# Substitutions in a nanobody against a tRNA-specific adenosine deaminase

The target is a tRNA-specific adenosine deaminase from Sphingomonadaceae. The site combines its proline-rich N-terminal segment with a patch of strands and neighbouring loops.

Target sequence: MATPFPLPAPMRRALELARAAQAANEVPIGAVVTRDGVIIGEGENRNRRDCDPTAHAEMVAMRAAAVRLHDFRLTGCDLWVTLEPCPMCAGAISHARIARLYYGAADPKGGAIEQGPRLFMQPQCLHRPEVYAGLAEAEASALLRDFFAARR

Starting nanobody: QVQLQESGGGLVQAGGSLRLSCAASGTTRIFNLAGWYRQAPGKERELVAGIMSNGGAYYADSVKGRFTISRDNAKNTVYLQMNSLKPEDTAVYYCAVLYLRTGRGGRSKSYWGQGTQVTVSS

In silico complex, binder last:
């Protein structure tokens, strides 16, 4: 089997956070925010643990970064997430002024970037990040499949 | 079909320098990410360096400060400048490139070169 493409450290870290979420019986999604290549916020899915329907990996990571920067906007930051953002997170990404979004697996059921509402293409979306999809897609997809297969 | 052509390997004395090149052909698309791996005899392939579309570079600890990755998008080429070479840098060096989706569908896809030998003698 061919060696997988070498990942930038932020995406490797996002995958580690996704595995940590899996170990905590959460949907295995991880995210990090970087500025100038430095990780300034990390998050993993925490909906069950925190009893919070909005505690998606992206939200956790962006909130941590915002606190660290003392700013509600994350202008010039990159967001790296293992799964295509849902409509809630896509809206939050736009409000945060994220410069670039990197994500792994597509999410046909809940994704809002390349399918579903395609939020960044809507006129109501005032800030649109650059989008780069499919980074570590096979690994991210397998983690989700294995998680849901184990719960059948 | 995208093809990668690696060049620049060879034999060099310890302390010397080499510059590897990897040119992508068969497409007008500029790769989003590229990187170099190496594999010494009896060892697993390991990351050497990678570079993103915005020029952001990342390196294995063993090569930081000695190697520099760069890209020339006009030539669809990635380079690895290897300075202060050591015998433990001896390996076959493989180039890889990755094309990502940009939010309008499609497929992400990676391609690998066939490898170029670098040998560093004492």
């Amino acid at each position: 089997m061919a060696t997988p493409f070498p990942l930038p450290a932020p995406m490797r870290r996002a995958l580690e956070l996704a595995r940590a979420a899996q170990a905590a019986n959460e949907v295995p999604i991880g995210a990090v925010v970087t500025r100038d290549g430095v990780i300034i916020g990390e998050g993993e899915n925490r909906n069950r643990r925190d009893c919070d329907p909005t505690a998606h990996a992206e939200m956790v990571a962006m909130r941590a970064a915002a606190v660290r920067l003392h700013d509600f906007r994350l202008t010039g930051c990159d967001l790296w997430v293992t799964l295509e953002p849902c409509p809630m997170c896509a809206g939050a990404i736009s409000h945060a002024r994220i410069a670039r979004l990197y994500y792994g697996a597509a999410d046909p059921k809940g994704g809002a970037i390349e399918q579903g509402p395609r939020l960044f293409m809507q006129p109501q979306c005032l800030h649109r990040p650059e989008v780069y999809a499919g980074l570590a897609e096979a690994e991210a997809s397998a983690l989700l499949r294995d998680f849901f297969a184990a719960r059948r | 079909q995208v093809q990668l052509q690696e060049s620049g390997g060879g034999l060099v004395q310890a302390g010397g320098s080499l510059r590897l090149s990897c040119a992508a052909s068969g497409t007008t698309r500029i790769f989003n990410l590229a990187g170099w791996y190496r594999q010494a005899p009896g060892k697993e392939r390991e990351l050497v360096a990678g570079i993103m579309s915005n020029g952001g570079a990342y390196y294995a600890d063993s090569v930081k400060g000695r190697f520099t990755i760069s890209r020339d998008n006009a030539k669809n080429t990635v380079y690895l400048q290897m300075n202060s070479l050591k015998p433990e840098d001896t390996a076959v060096y493989y180039c890889a490139v990755l094309y990502l989706r940009t939010g309008r569908g499609g497929r992400s896809k990676s391609y690998w070169g066939q490898g170029t030998q670098v040998t560093v003698s004492s």

Every structure and binding outcome here comes from computation, not measurement. Numbering is sequential along each chain and follows no antibody scheme.

Initially, binder L33, Y37, A96, L98 and S110 surround target F5, while L100 and R101 in CDR3 lie along target Y132 to E137. Each mutant is made from, and compared with, the incumbent, meaning the best design so far.

## Around target F5

What L33F/V97A produces is weaker predicted binding. In CDR1, F33 keeps leucine's contacts with target F5 and P8 and adds W80, Y102 and L135, while binder position 97 only grazes F5 either way. However, binder Y37 loses its hydrogen bond to the target P4 backbone, and binder Y58 and L100 lose some packing. The larger ring may unsettle its neighbours, but neither substitution is tested alone.

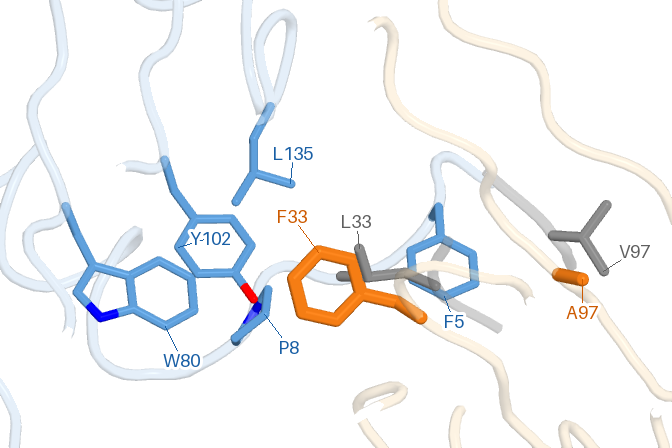
L33F/V97A near target F5, P8, W80, Y102 and L135, with old side chains gray, new ones orange and target residues blue. In every panel, a dashed line is a polar contact in that particular model; some don't hold up in repeat predictions, and the text doesn't count them.

In the A96L mutant, predicted recognition of the target is poorer than in the incumbent. Leucine at this base of CDR3 touches target F5 as alanine does, but binder W112 loses contact with target T3. In this pose, the extra bulk may be hard to accommodate.

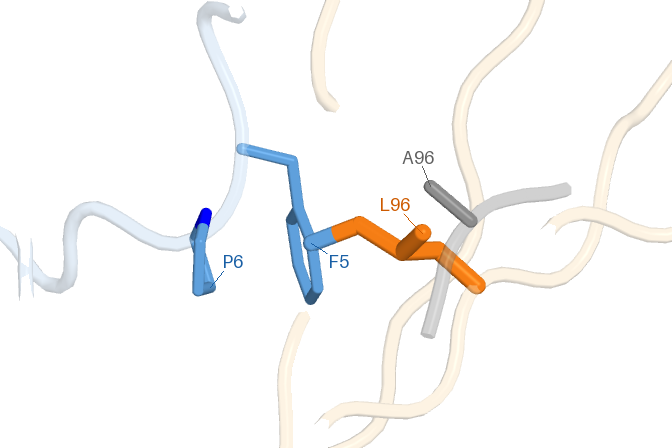
A96L beside target F5 and P6.

## CDR3 and the strand around target Y132

The G103R mutant gains predicted affinity and becomes the incumbent. Glycine hardly reaches the target, whereas arginine rests against target V131, and binder T102 now meets target Y132. The long side chain's packing apparently outweighs having the like charge of target R128 nearby.

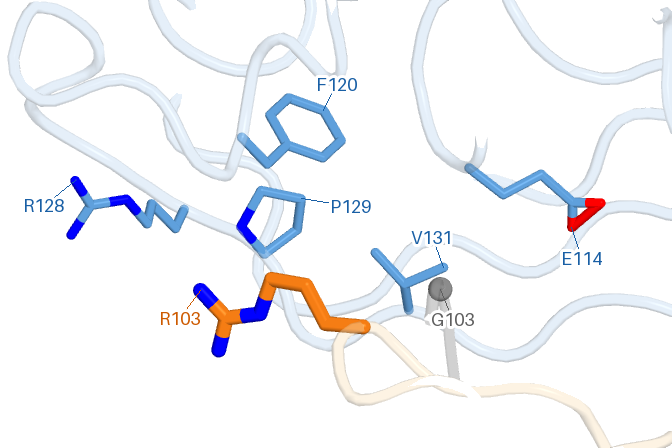
G103R with target E114, F120, R128, P129 and V131.

A34M/L100Q produces much weaker predicted binding, and no reliable pose emerges. In the incumbent, binder A34 only brushes target F5, while L100 covers target Y132 through L135. Methionine might crowd the nanobody's core, or glutamine's polar amide might suit that patch poorly; the two effects cannot be separated.

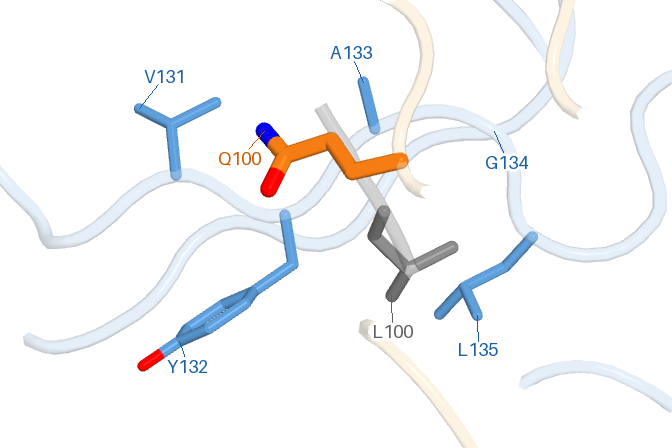
L100Q beside target V131 to L135.

With R103K, modelled recognition is poorer than in the incumbent. Lysine gives up arginine's contact with target V131 and finds no lasting partner. Some contacts form elsewhere, but binder R101 loses its backbone hydrogen bond to target A133. Since the charge is unchanged, arginine's reach or flat guanidinium group probably matters.

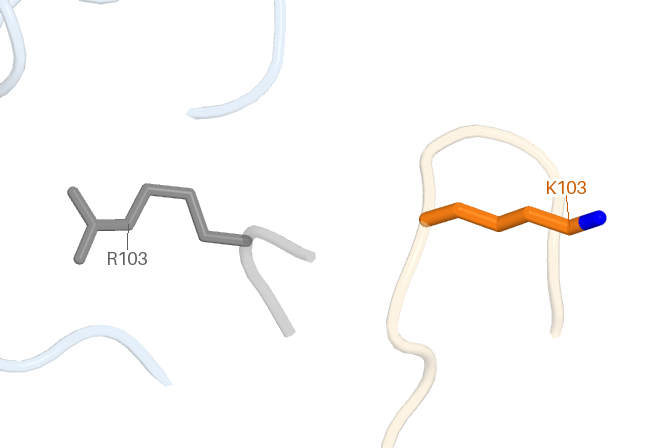
R103K, with the old binder laid onto the new pose and no target residue near enough to draw.

The L100T mutant roughly keeps its predicted affinity and is not carried forward. Threonine retains target Y132 but releases A133, G134 and L135. Meanwhile, binder R103 and R104 reach target F120 and M121 respectively, which may compensate for the smaller side chain.

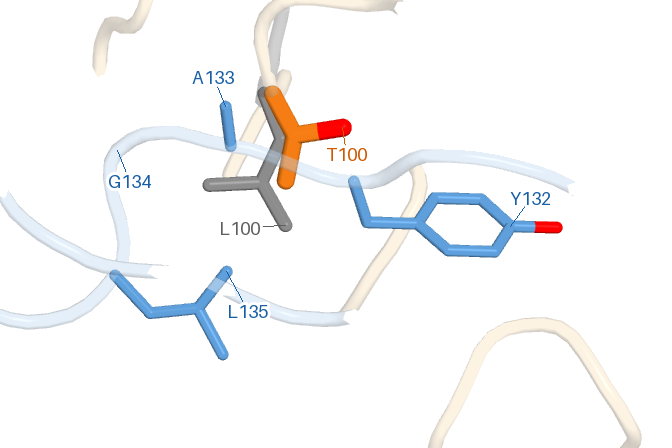
L100T against target Y132, A133, G134 and L135.

## The CDRs across both patches

What Y58W/R101V produces is far weaker predicted binding, without a dependable pose. Valine cannot reproduce arginine's salt bridges to target E114 and E137. Tryptophan replaces a CDR2 tyrosine that hydrogen-bonds to the target P6 backbone and touches L7 and P8. Losing the charge is a plausible cause, though this pair does not isolate it.

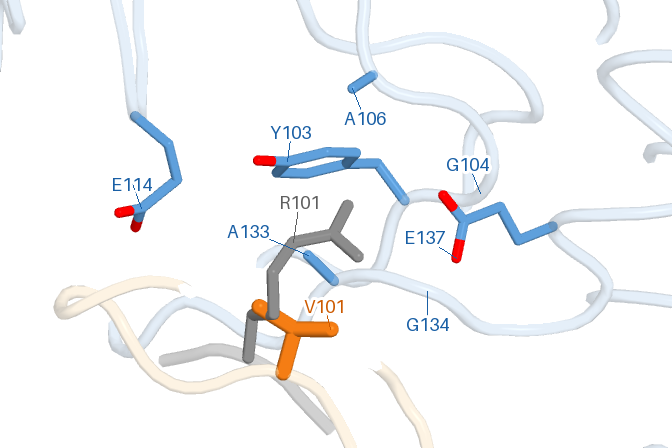
R101V among target residues including E114, A133 and E137.

In the S53A/A96H mutant, computed recognition is far poorer, and the binder cannot be placed with confidence. Beforehand, binder S53 only skims target Y102 and Y132, and A96 touches target F5. A bulky, polar histidine may fit badly beside that ring, but the missing serine hydroxyl could also contribute.

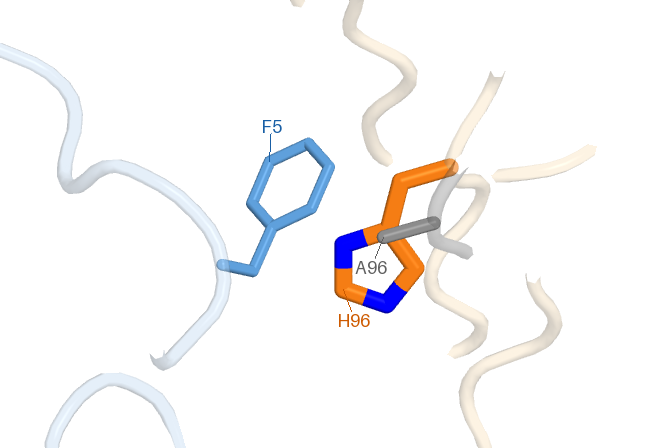
A96H next to target F5.

The L33I mutant has about the same predicted affinity, so leucine stays. Isoleucine preserves the contacts with target F5 and P8 and adds L135. Either branching pattern seems to serve this hydrophobic surface, and the extra contact brings no evident benefit.

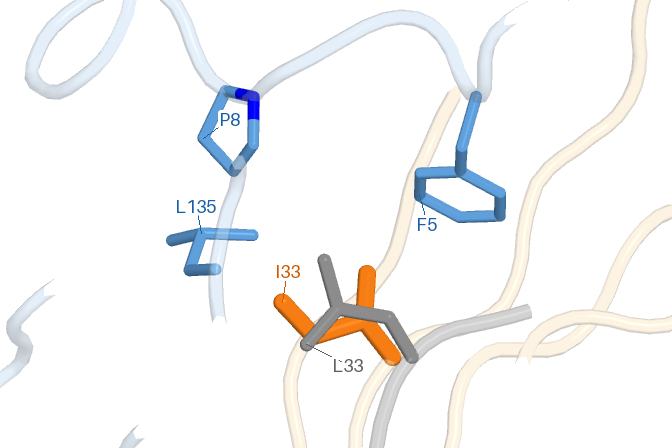
L33I with target F5, P8 and L135.

L100Y produces much weaker predicted binding. Tyrosine still touches target Y132, A133 and L135, but loses G134. Further along CDR3, T102 leaves target Y132 and R103 leaves target V131, although R101 gains contacts. Given that threonine is tolerated here, the large ring may be pushing the loop out of a better arrangement.

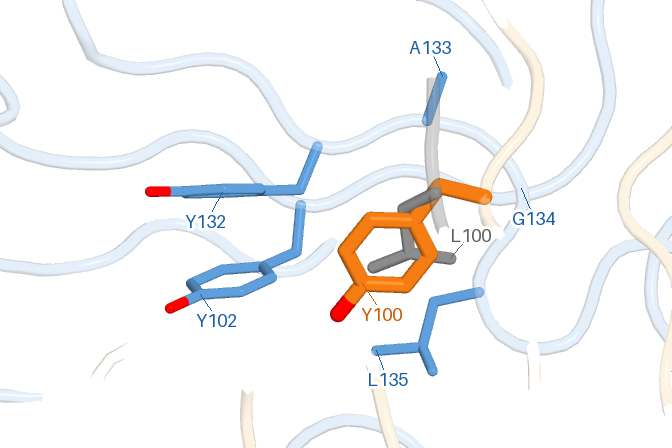
L100Y near target Y102 and Y132 to L135.

In the N32Y/T102G mutant, predicted recognition improves, and both substitutions join G103R in the incumbent. Where binder N32 touches only target Y132, tyrosine spans Y102, Y132 and L135, a good chemical match for an aromatic ring. Binder G102 surrenders threonine's contact with target Y132 and may let CDR3 bend more freely. Either substitution could be responsible.

The pose also shifts. Binder S53 now hydrogen-bonds to target Y102, and binder Y37 to the target T3 backbone. Binder L47 moves from target P6 to F5, and binder L33 releases target P8.

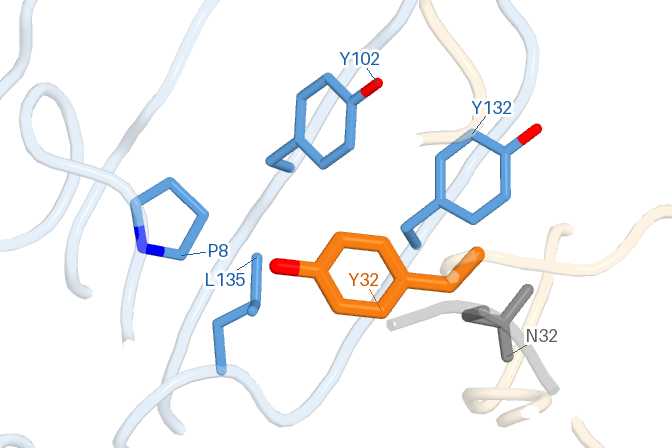
N32Y with target P8, Y102, Y132 and L135.

The R101L mutant suffers a large loss of predicted affinity and has no trustworthy pose. Arginine forms salt bridges with target E114 and E137 while its backbone pairs with target A133. Leucine could in principle make the same backbone bond, so the lost charge pairing is the likely problem, consistent with the earlier mutant containing R101V.

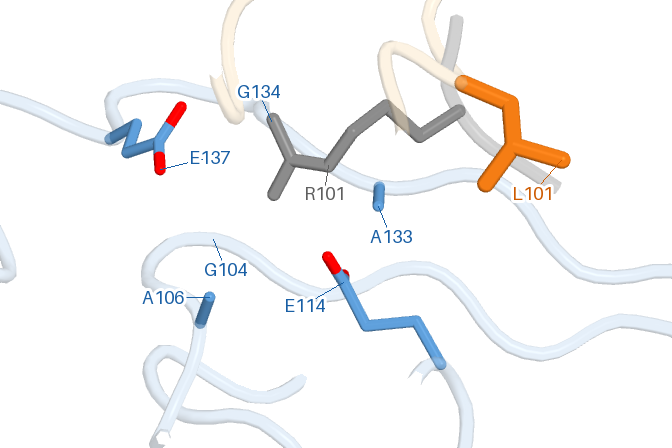
R101L near target A106, E114, A133 and E137.

## CDR2 and the base of CDR3

What Y58F produces is essentially unaltered predicted binding, and the incumbent keeps tyrosine. Both rings lie against target F5 and P6, suggesting that the hydroxyl is dispensable in the shifted pose. Binder Y37 loses its hydrogen bond to target T3 at no apparent cost.

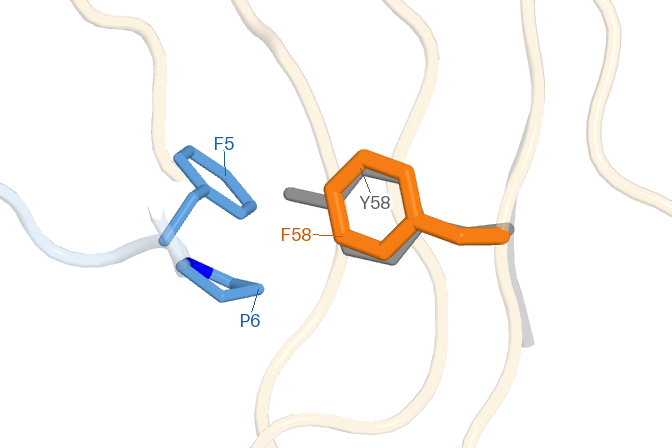
Y58F beside target F5 and P6.

In the S53E mutant, modelled recognition is far poorer, with no convincing placement on the target. Serine hydrogen-bonds to target Y102 and sits against Y132. Glutamate is probably too long for that space, and its charge may be unwelcome near target D78 and E130.

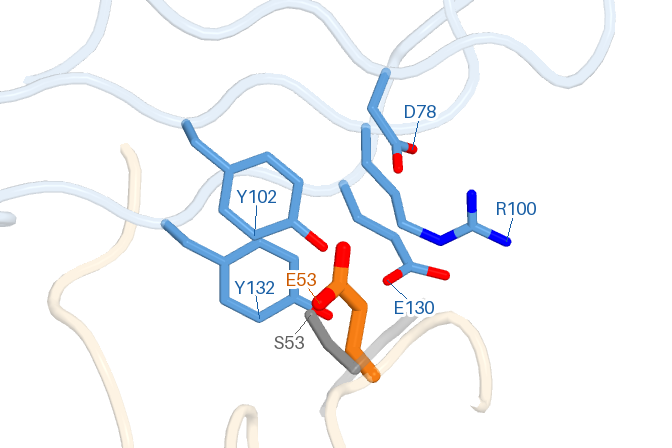
S53E laid onto the earlier design's pose, with target D78, R100, Y102, E130 and Y132.

The M52G mutant loses a great deal of predicted affinity, and its pose is uncertain too. Methionine lies against target P8 and W80, where a flexible, nonpolar side chain can mould itself to the rings. Glycine removes that packing and may also loosen CDR2.

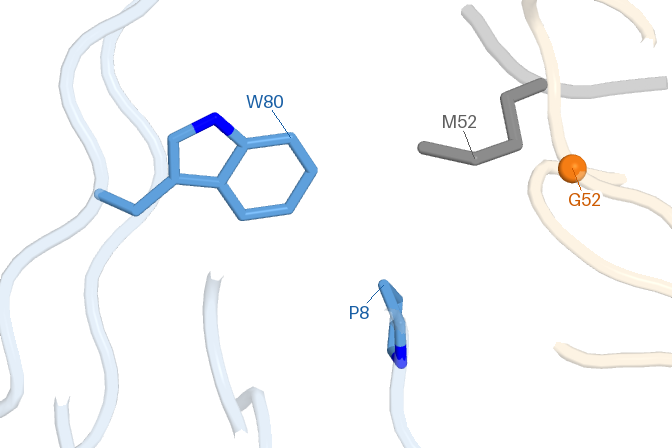
M52G with target P8 and W80.

A96L, made on the current incumbent, produces tighter predicted binding and is kept. Neither alanine nor leucine holds a steady target contact here, so the contacts do not explain the gain. The same substitution is unfavourable in the starting design, where it touches target F5; the shifted pose may have made room for it.

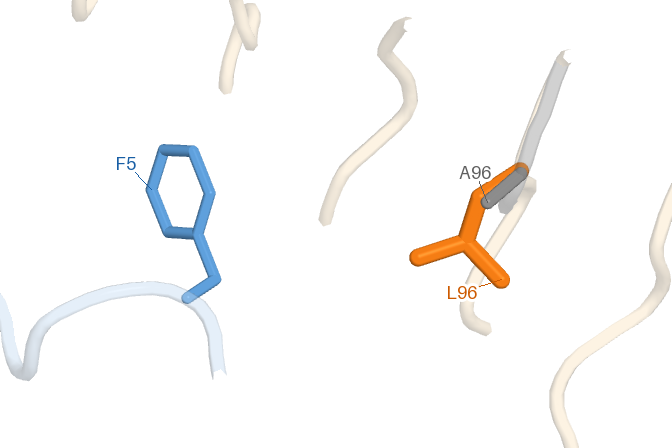
A96L with target F5.

## What this target wants from a binder

The best design is N32Y/A96L/T102G/G103R, which has a confidently modelled interface and is predicted to bind far better than the starting nanobody.

Final sequence: QVQLQESGGGLVQAGGSLRLSCAASGTTRIFYLAGWYRQAPGKERELVAGIMSNGGAYYADSVKGRFTISRDNAKNTVYLQMNSLKPEDTAVYYCLVLYLRGRRGGRSKSYWGQGTQVTVSS

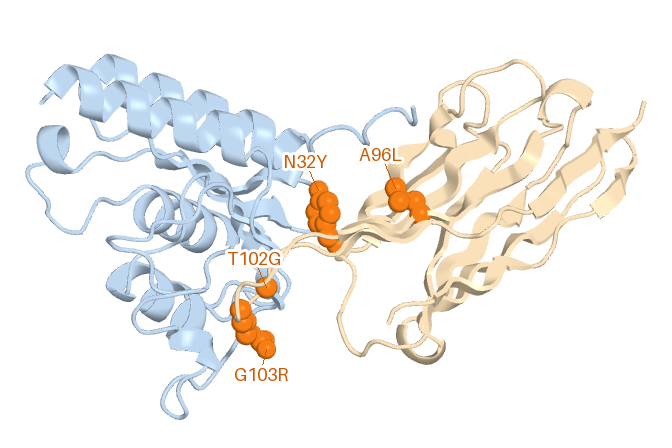
The whole final complex, with the target pale blue, the binder pale orange and side chains that differ from the start as orange spheres.

Around target F5, P6, P8 and W80, the predictions favor a hydrophobic binder surface: leucine or isoleucine at 33, methionine at 52, and tyrosine or phenylalanine at 58. Leucine at binder position 96 is favored only in the later background, so a rejected substitution can deserve another try after a pose changes.

Against target Y102 and Y132, they favor a small hydrogen-bonding serine at binder position 53, leucine or threonine at 100, and Y32 together with G102. CDR3 does best with two arginines: R101 to pair with target E114 and E137, and R103, which in the final model touches target F120 and V131 and hydrogen-bonds to the backbone of target R128 and P129.

On the binder, the predictions argue against replacing R101 with a hydrophobic residue, stripping the side chain from M52, or placing glutamate at 53, tyrosine at 100 or lysine at 103.